Researcher: The target is a CMP/dCMP-type deaminase domain-containing protein from Scenedesmaceae, possibly just one domain of it.

Its sequence is: MHPQFRSKVMFACFTAETSFSFASAGDHTDTPSCCAERNLLAAWVARASRAGVPRHQVVHWVRRKAGGSITVWRHLADGSLGVSVPCVVCKAALARFDLRVTCMVAPGQWYCGRLTEPGAPTAKATSAQRRFKFKS

The starting nanobody, numbered sequentially rather than by an antibody scheme, is: QVKLEESGGGLVQAGGSLRLSCAASGSTSSINAMGWFRQAPGKEREFVADILLRIGSTYYADSVKGRFTIYRDNYKNTVYLQMNSLKPEDTAVYYCNAFDTRSRETYWGQGTQVTVSS

Co-folded model of the target and the binder:
């Protein structure tokens, strides 16, 4: 049972410095951007593992390979762009990697910066996160 | 650092079409998105359309969806707004904008007048 056929929202993230790299949201989240960011980070963590990066260096290695920044966008059901502020779980993950985030905060209005700095858009919990108690 | 120049405005009869252009110059390599806003006399500036340049994804205000199309040229420095089936309610000054991730600022053009007569 996967409702992704009707409500799937594609989110793609990429590294600006060295290569285009992206991921999309998972099937079981209804958050605008939550799974794309975490899926991308997980893929890069796996890359670090395969490259023999010691565990304590993985976060720094991933941040360096990502070029320090990530762009997050969301497609609405009609294919158009939507607000793409990361959820509270993804905000915590992105902060752990010290990444700048570019995301849409309102129609035609974009934010670029760390999500923990003054002026950053407010992250919200997803419906699933609220239902099962947020732990980040 | 970024200069935007709009063109293509003018007077047109209802049901007609116009194409607006916005040319970006200066330090354009980190522009994330470009878009259009409009402002009618006595009203607040309102969103019309936006395009995420790297991916080509677009977004439209409900009031223009299906009638207006935003797109970029092959050189990535010019964005167009094709406006079809124009209505008197579309009469406004149209402003191009661009968001630059390096400066973290939004740049605005000077505006171009669109007047739709009945």
């Amino acid at each position: 049972m996967h409702p992704q056929f009707r409500s799937k929202v594609m989110f793609a993230c990429f590294t600006a410095e060295t290569s285009f790299s992206f991921a999309s949201a998972g099937d079981h989240t209804d958050t605008p951007s939550c799974c794309a960011e975490r899926n991308l980070l997980a893929a890069w963590v796996a890359r670090a593992s395969r490259a023999g990066v010691p565990r304590h260096q993985v976060v720094h290695w991933v941040r360096r390979k990502a070029g320090g920044s990530i762009t997050v966008w969301r497609h609405l059901a009609d294919g158009s762009l939507g607000v793409s502020v990361p959820c509270v779980v993804c905000k915590a993950a992105l902060a752990r990697f010290d990444l700048r985030v570019t995301c849409m905060v309102a129609p035609g209005q974009w934010y670029c910066g760390r999500l923990t700095e003054p002026g950053a858009p407010t992250a919200k919990a997803t419906s699933a996160q609220r239902r099962f108690k947020f732990k980040s | 650092q970024v200069k935007l120049e709009e063109s293509g405005g003018g007077l047109v009869q209802a049901g007609g079409s116009l194409r607006l252009s916005c040319a970006a110059s200066g330090s354009t390599s980190s522009i994330n998105a470009m878009g259009w806003f409009r402002q009618a006399p006595g009203k607040e500036r309102e969103f019309v359309a936006d395009i995420l340049l790297r991916i080509g994804s677009t977004y439209y205000a409900d009031s223009v969806k299906g009638r207006f199309t935003i797109y970029r040229d092959n050189y990535k420095n010019t964005v167009y707004l094709q406006m079809n089936s124009l209505k008197p309610e579309d009469t406004a000054v149209y402003y191009c904008n661009a968001f630059d991730t390096r400066s973290r600022e939004t740049y605005w053009g000077q505006g171009t007048q669109v007047t739709v007569s009945s």

Where is the site?

Modeller: It spans target strands bearing W73, H75, T102, W110 and C112, and loops bearing D78, L81, P107 and E117. Every structure and change in binding here is computed, not measured.

Researcher: The first round is A33V, in the binder's CDR1, where alanine rests against target W110. Is the variant expected to keep, gain or lose binding?

Modeller: It is likely to lose binding. No reliable pose emerges, perhaps because branched valine crowds the tryptophan.

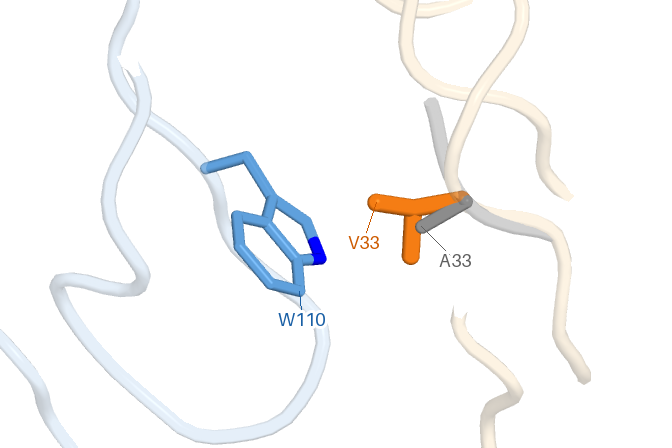
A33V overlaid on the earlier pose near target W110, with the old side chain gray, the new orange and target residues blue. Here and below, any dashes link polar atoms that lie close in one sampled model; the discussion ignores those that don't recur across predictions.

Researcher: In CDR3, T101 touches target T102 and C112. Can T101L out-bind the baseline, still the starting design?

Modeller: No, it is predicted to fall short, with its placement uncertain. Leucine may be too bulky there.

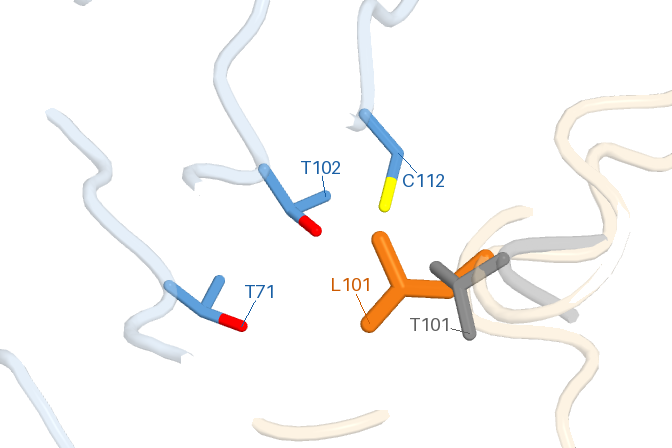
T101L overlaid on the earlier pose, with target T71, T102 and C112.

Researcher: CDR2's L52 lies against target W73, L81 and W110. Does L52I weaken the interaction?

Modeller: Yes, in the prediction, and no convincing complex forms. Isoleucine is equally greasy, but branching nearer the backbone may fit poorly.

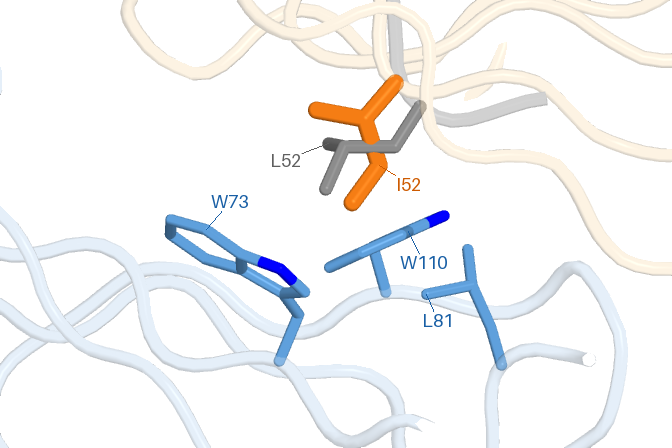
L52I with target W73, L81 and W110.

Researcher: Is binding better with A33L, replacing that alanine beside target W110?

Modeller: No, it is modelled as worse, without a dependable pose. Together with valine, this suggests little spare room.

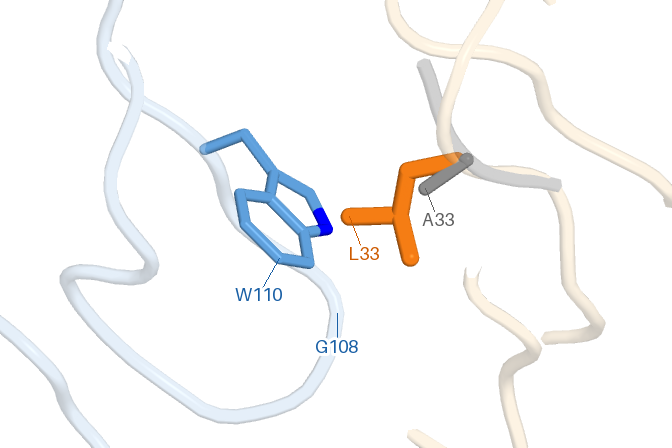
A33L overlaid on the earlier pose, with target G108 and W110.

Researcher: Next come N32F and L52M together. CDR1's N32 touches target T102 and W110, while L52 meets W73, L81 and W110. What is expected?

Modeller: A likely gain, so both enter the baseline. F32 keeps the asparagine's partners and adds target T71, and M52 keeps the leucine's, though binder I55 loses target F20. A broad ring and a flexible chain may fit this surface better, but neither can be credited alone.

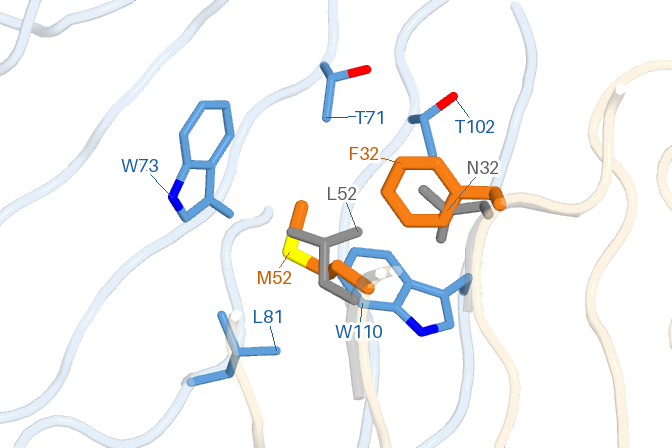
N32F and L52M with target T71, W73, L81, T102 and W110.

Researcher: CDR3's F99 sits against target W110, Y111 and C112. Can F99Y beat the new baseline?

Modeller: No, it is predicted to fall far short, with no trustworthy pose. The added hydroxyl may lack room or a hydrogen-bond partner.

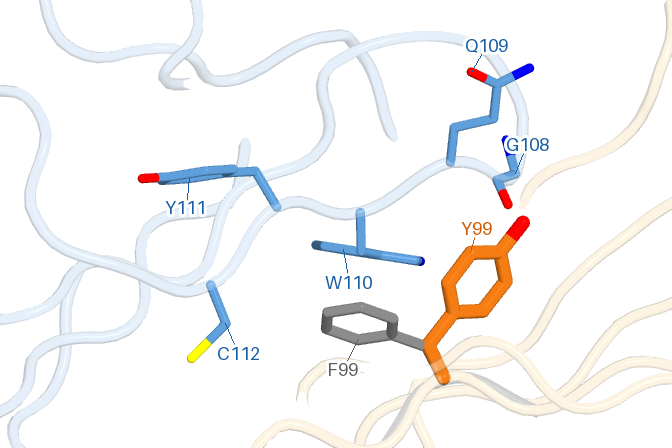
F99Y overlaid on the earlier pose, with target G108, Q109, W110, Y111 and C112.

Researcher: In CDR2, I55 touches target W73, while S57 hydrogen-bonds to target H75 and touches L81. Do I55N and S57A together weaken the interaction?

Modeller: Yes, greatly, according to the model, which cannot place the binder reliably. Asparagine is less hydrophobic and alanine lacks the bonding hydroxyl, so either could be responsible.

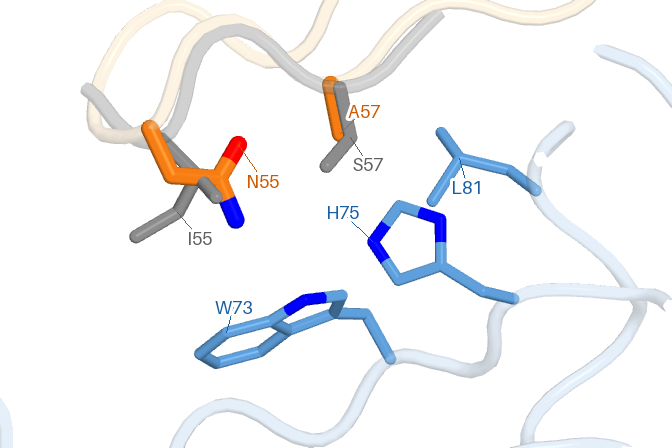
I55N and S57A overlaid on the earlier pose, with target W73, H75 and L81.

Researcher: Does A33S, at the alanine touching target W110, make binding better?

Modeller: Yes, it is predicted to, and it joins the baseline. Serine keeps the contact and adds a hydrogen bond to W110, probably while staying small enough to fit.

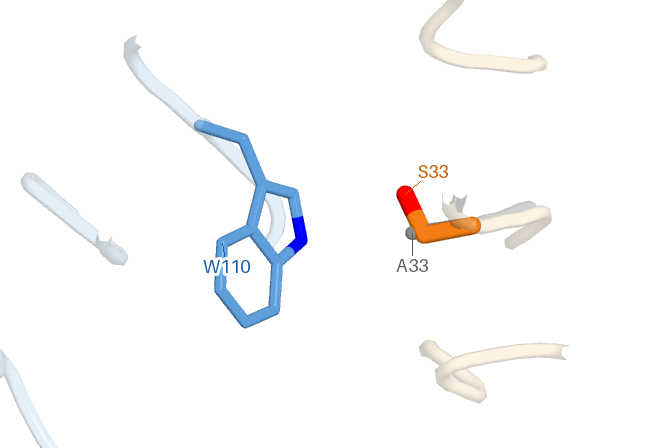
A33S with target W110.

Researcher: F99V replaces the ring against target W110, Y111 and C112. Should binding hold, rise or fall?

Modeller: It is likely to fall sharply, and no credible pose remains. Valine presumably cannot cover the surface that the ring does.

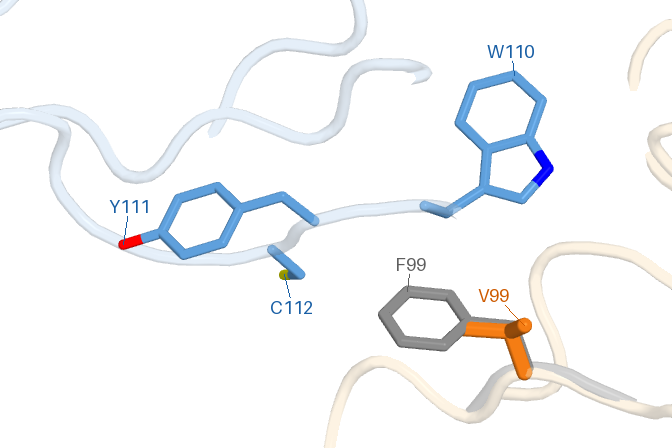
F99V overlaid on the earlier pose, with target W110, Y111 and C112.

Researcher: F32 touches target T71, T102 and W110, and M52 touches W73, L81 and W110. Can F32L with M52L out-bind the baseline?

Modeller: No, the prediction is far poorer and the pose uncertain. Position 52 merely regains its starting leucine, which casts suspicion on the lost ring, but this round cannot separate them.

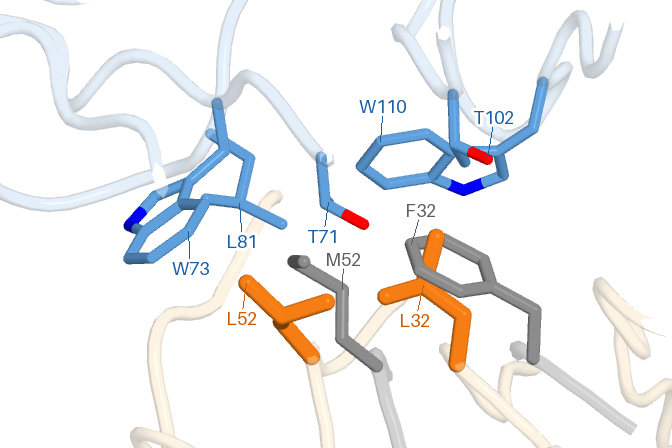
F32L and M52L with target T71, W73, L81, T102 and W110.

Researcher: Does M52Q alone, at the methionine meeting target W73, L81 and W110, weaken the interaction?

Modeller: Yes, modelled binding drops steeply. Glutamine only grazes L81 and loses both tryptophans. It resembles methionine in length, so its polar amide is the likely problem.

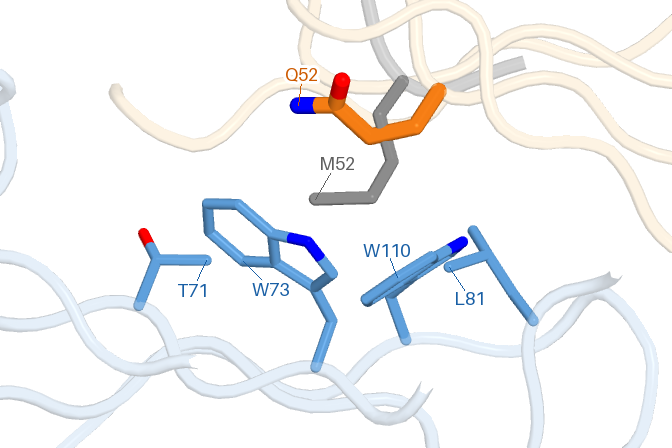
M52Q with target T71, W73, L81 and W110.

Researcher: S33 touches and hydrogen-bonds to target W110, and F99 contacts W110, Y111 and C112. Is binding better with S33T plus F99L?

Modeller: No, it is computed to be much worse, with no settled pose. Threonine branches like valine and leucine lacks a flat ring, so either or both may hurt.

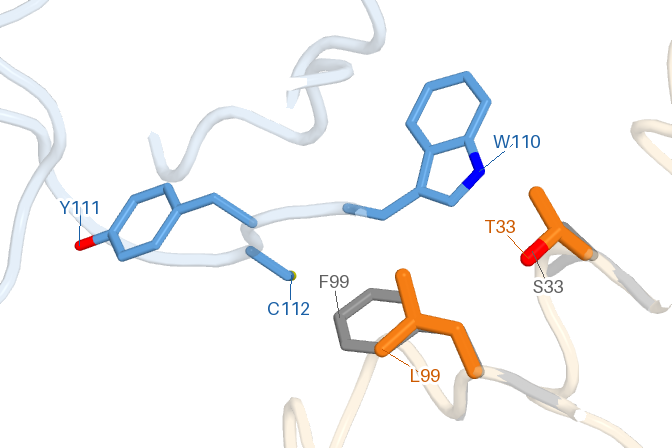
S33T and F99L overlaid on the earlier pose, with target W110, Y111 and C112.

Researcher: What is expected of F32Y, at the ring touching target T71, T102 and W110?

Modeller: A large loss of binding is likely. No reliable pose shows why, though the hydroxyl may be hard to accommodate.

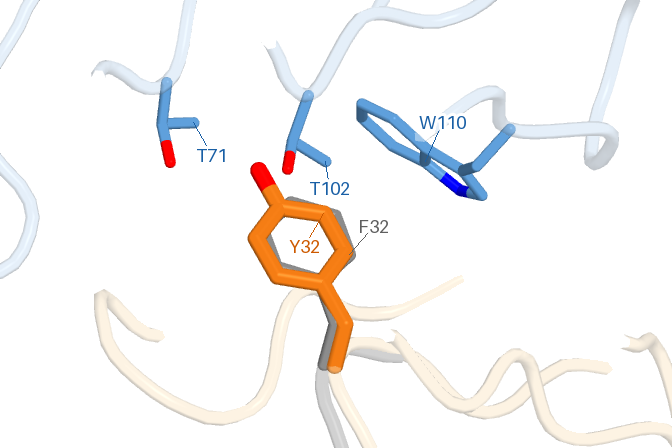
F32Y with target T71, T102 and W110.

Researcher: Can F32Q, replacing that same ring against target T71, T102 and W110, outdo the baseline?

Modeller: No, it trails badly in the prediction and cannot be placed with confidence. A flexible amide probably cannot match phenylalanine's packing.

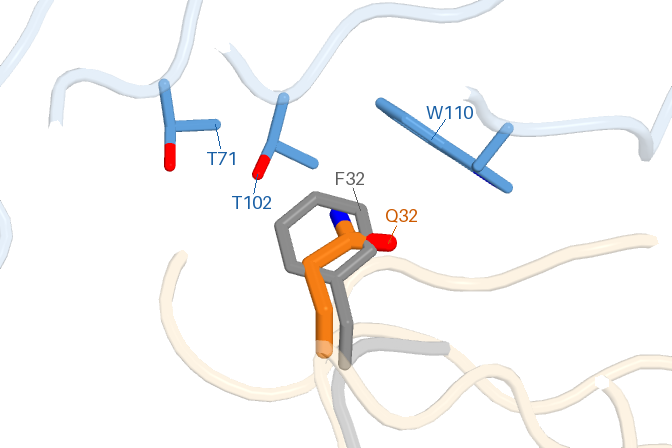
F32Q with target T71, T102 and W110.

Researcher: CDR2's Y59 now touches target S80, L81, M104 and P107. Does Y59I weaken the interaction?

Modeller: No, the predicted interaction tightens, making this the baseline. Isoleucine gives up S80 but keeps the hydrophobic partners, and binder S57 regains packing against target H75. A compact aliphatic side chain may suit this patch and let the loop settle.

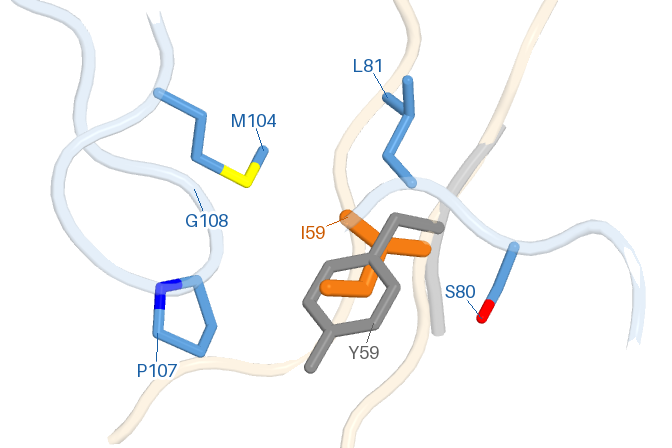
Y59I with target S80, L81, M104, P107 and G108.

Researcher: F32 contacts target T71, T102 and W110, while CDR2's R54 only brushes target F14 and T15. Is binding better with F32L and R54D?

Modeller: No, it is predicted to be far worse. L32 retains only W110, and D54 makes no lasting contact. Binder S57 loses its packing on target H75, and binder R104 comes close to the like-charged target R100. Lost packing and repulsion may both matter, but neither substitution is isolated.

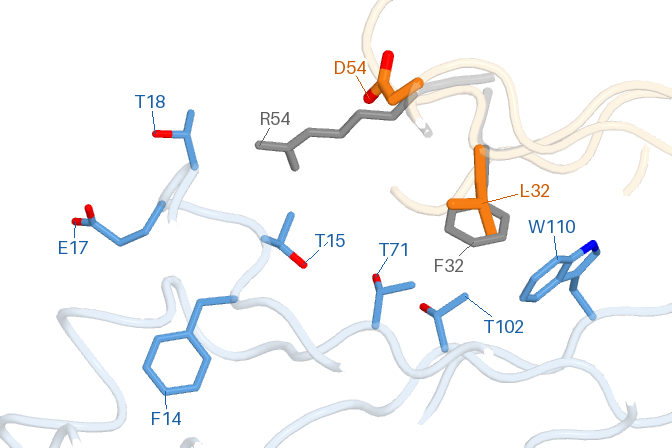
F32L and R54D with target F14, T15, E17, T18, T71, T102 and W110.

Researcher: Which design is best overall?

Modeller: The one carrying N32F, A33S, L52M and Y59I. Its interface is modelled with confidence, and its predicted binding is far better than at the start.

Its sequence is: QVKLEESGGGLVQAGGSLRLSCAASGSTSSIFSMGWFRQAPGKEREFVADIMLRIGSTIYADSVKGRFTIYRDNYKNTVYLQMNSLKPEDTAVYYCNAFDTRSRETYWGQGTQVTVSS

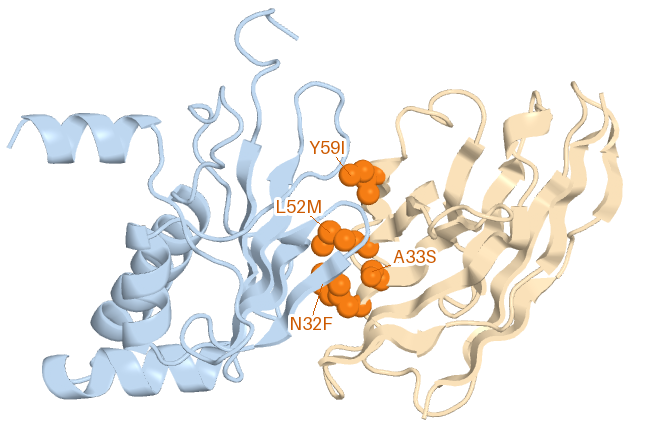
The final complex, with the target pale blue, the binder pale orange and side chains differing from the start as orange spheres.

Researcher: What does this target want from a binder?

Modeller: The predictions favor close packing around target W110, with phenylalanines at binder positions 32 and 99, a small hydrogen-bonding serine at 33 and a flexible, nonpolar methionine at 52. At 59 they favor isoleucine against target L81, M104 and P107.

They also support keeping the binder's T101 and its I55 and S57 pair. Other modelled contacts go untested: binder D50 hydrogen-bonds to target W110, F47 rests on target P107 and G108, and T58 bonds backbone to backbone with target L81. Binder K65 and R104 form salt bridges with target D78 and E117, respectively.

The predictions disfavor valine or leucine at 33, isoleucine or glutamine at 52, leucine at 101, and every replacement tried for either phenylalanine, even tyrosine.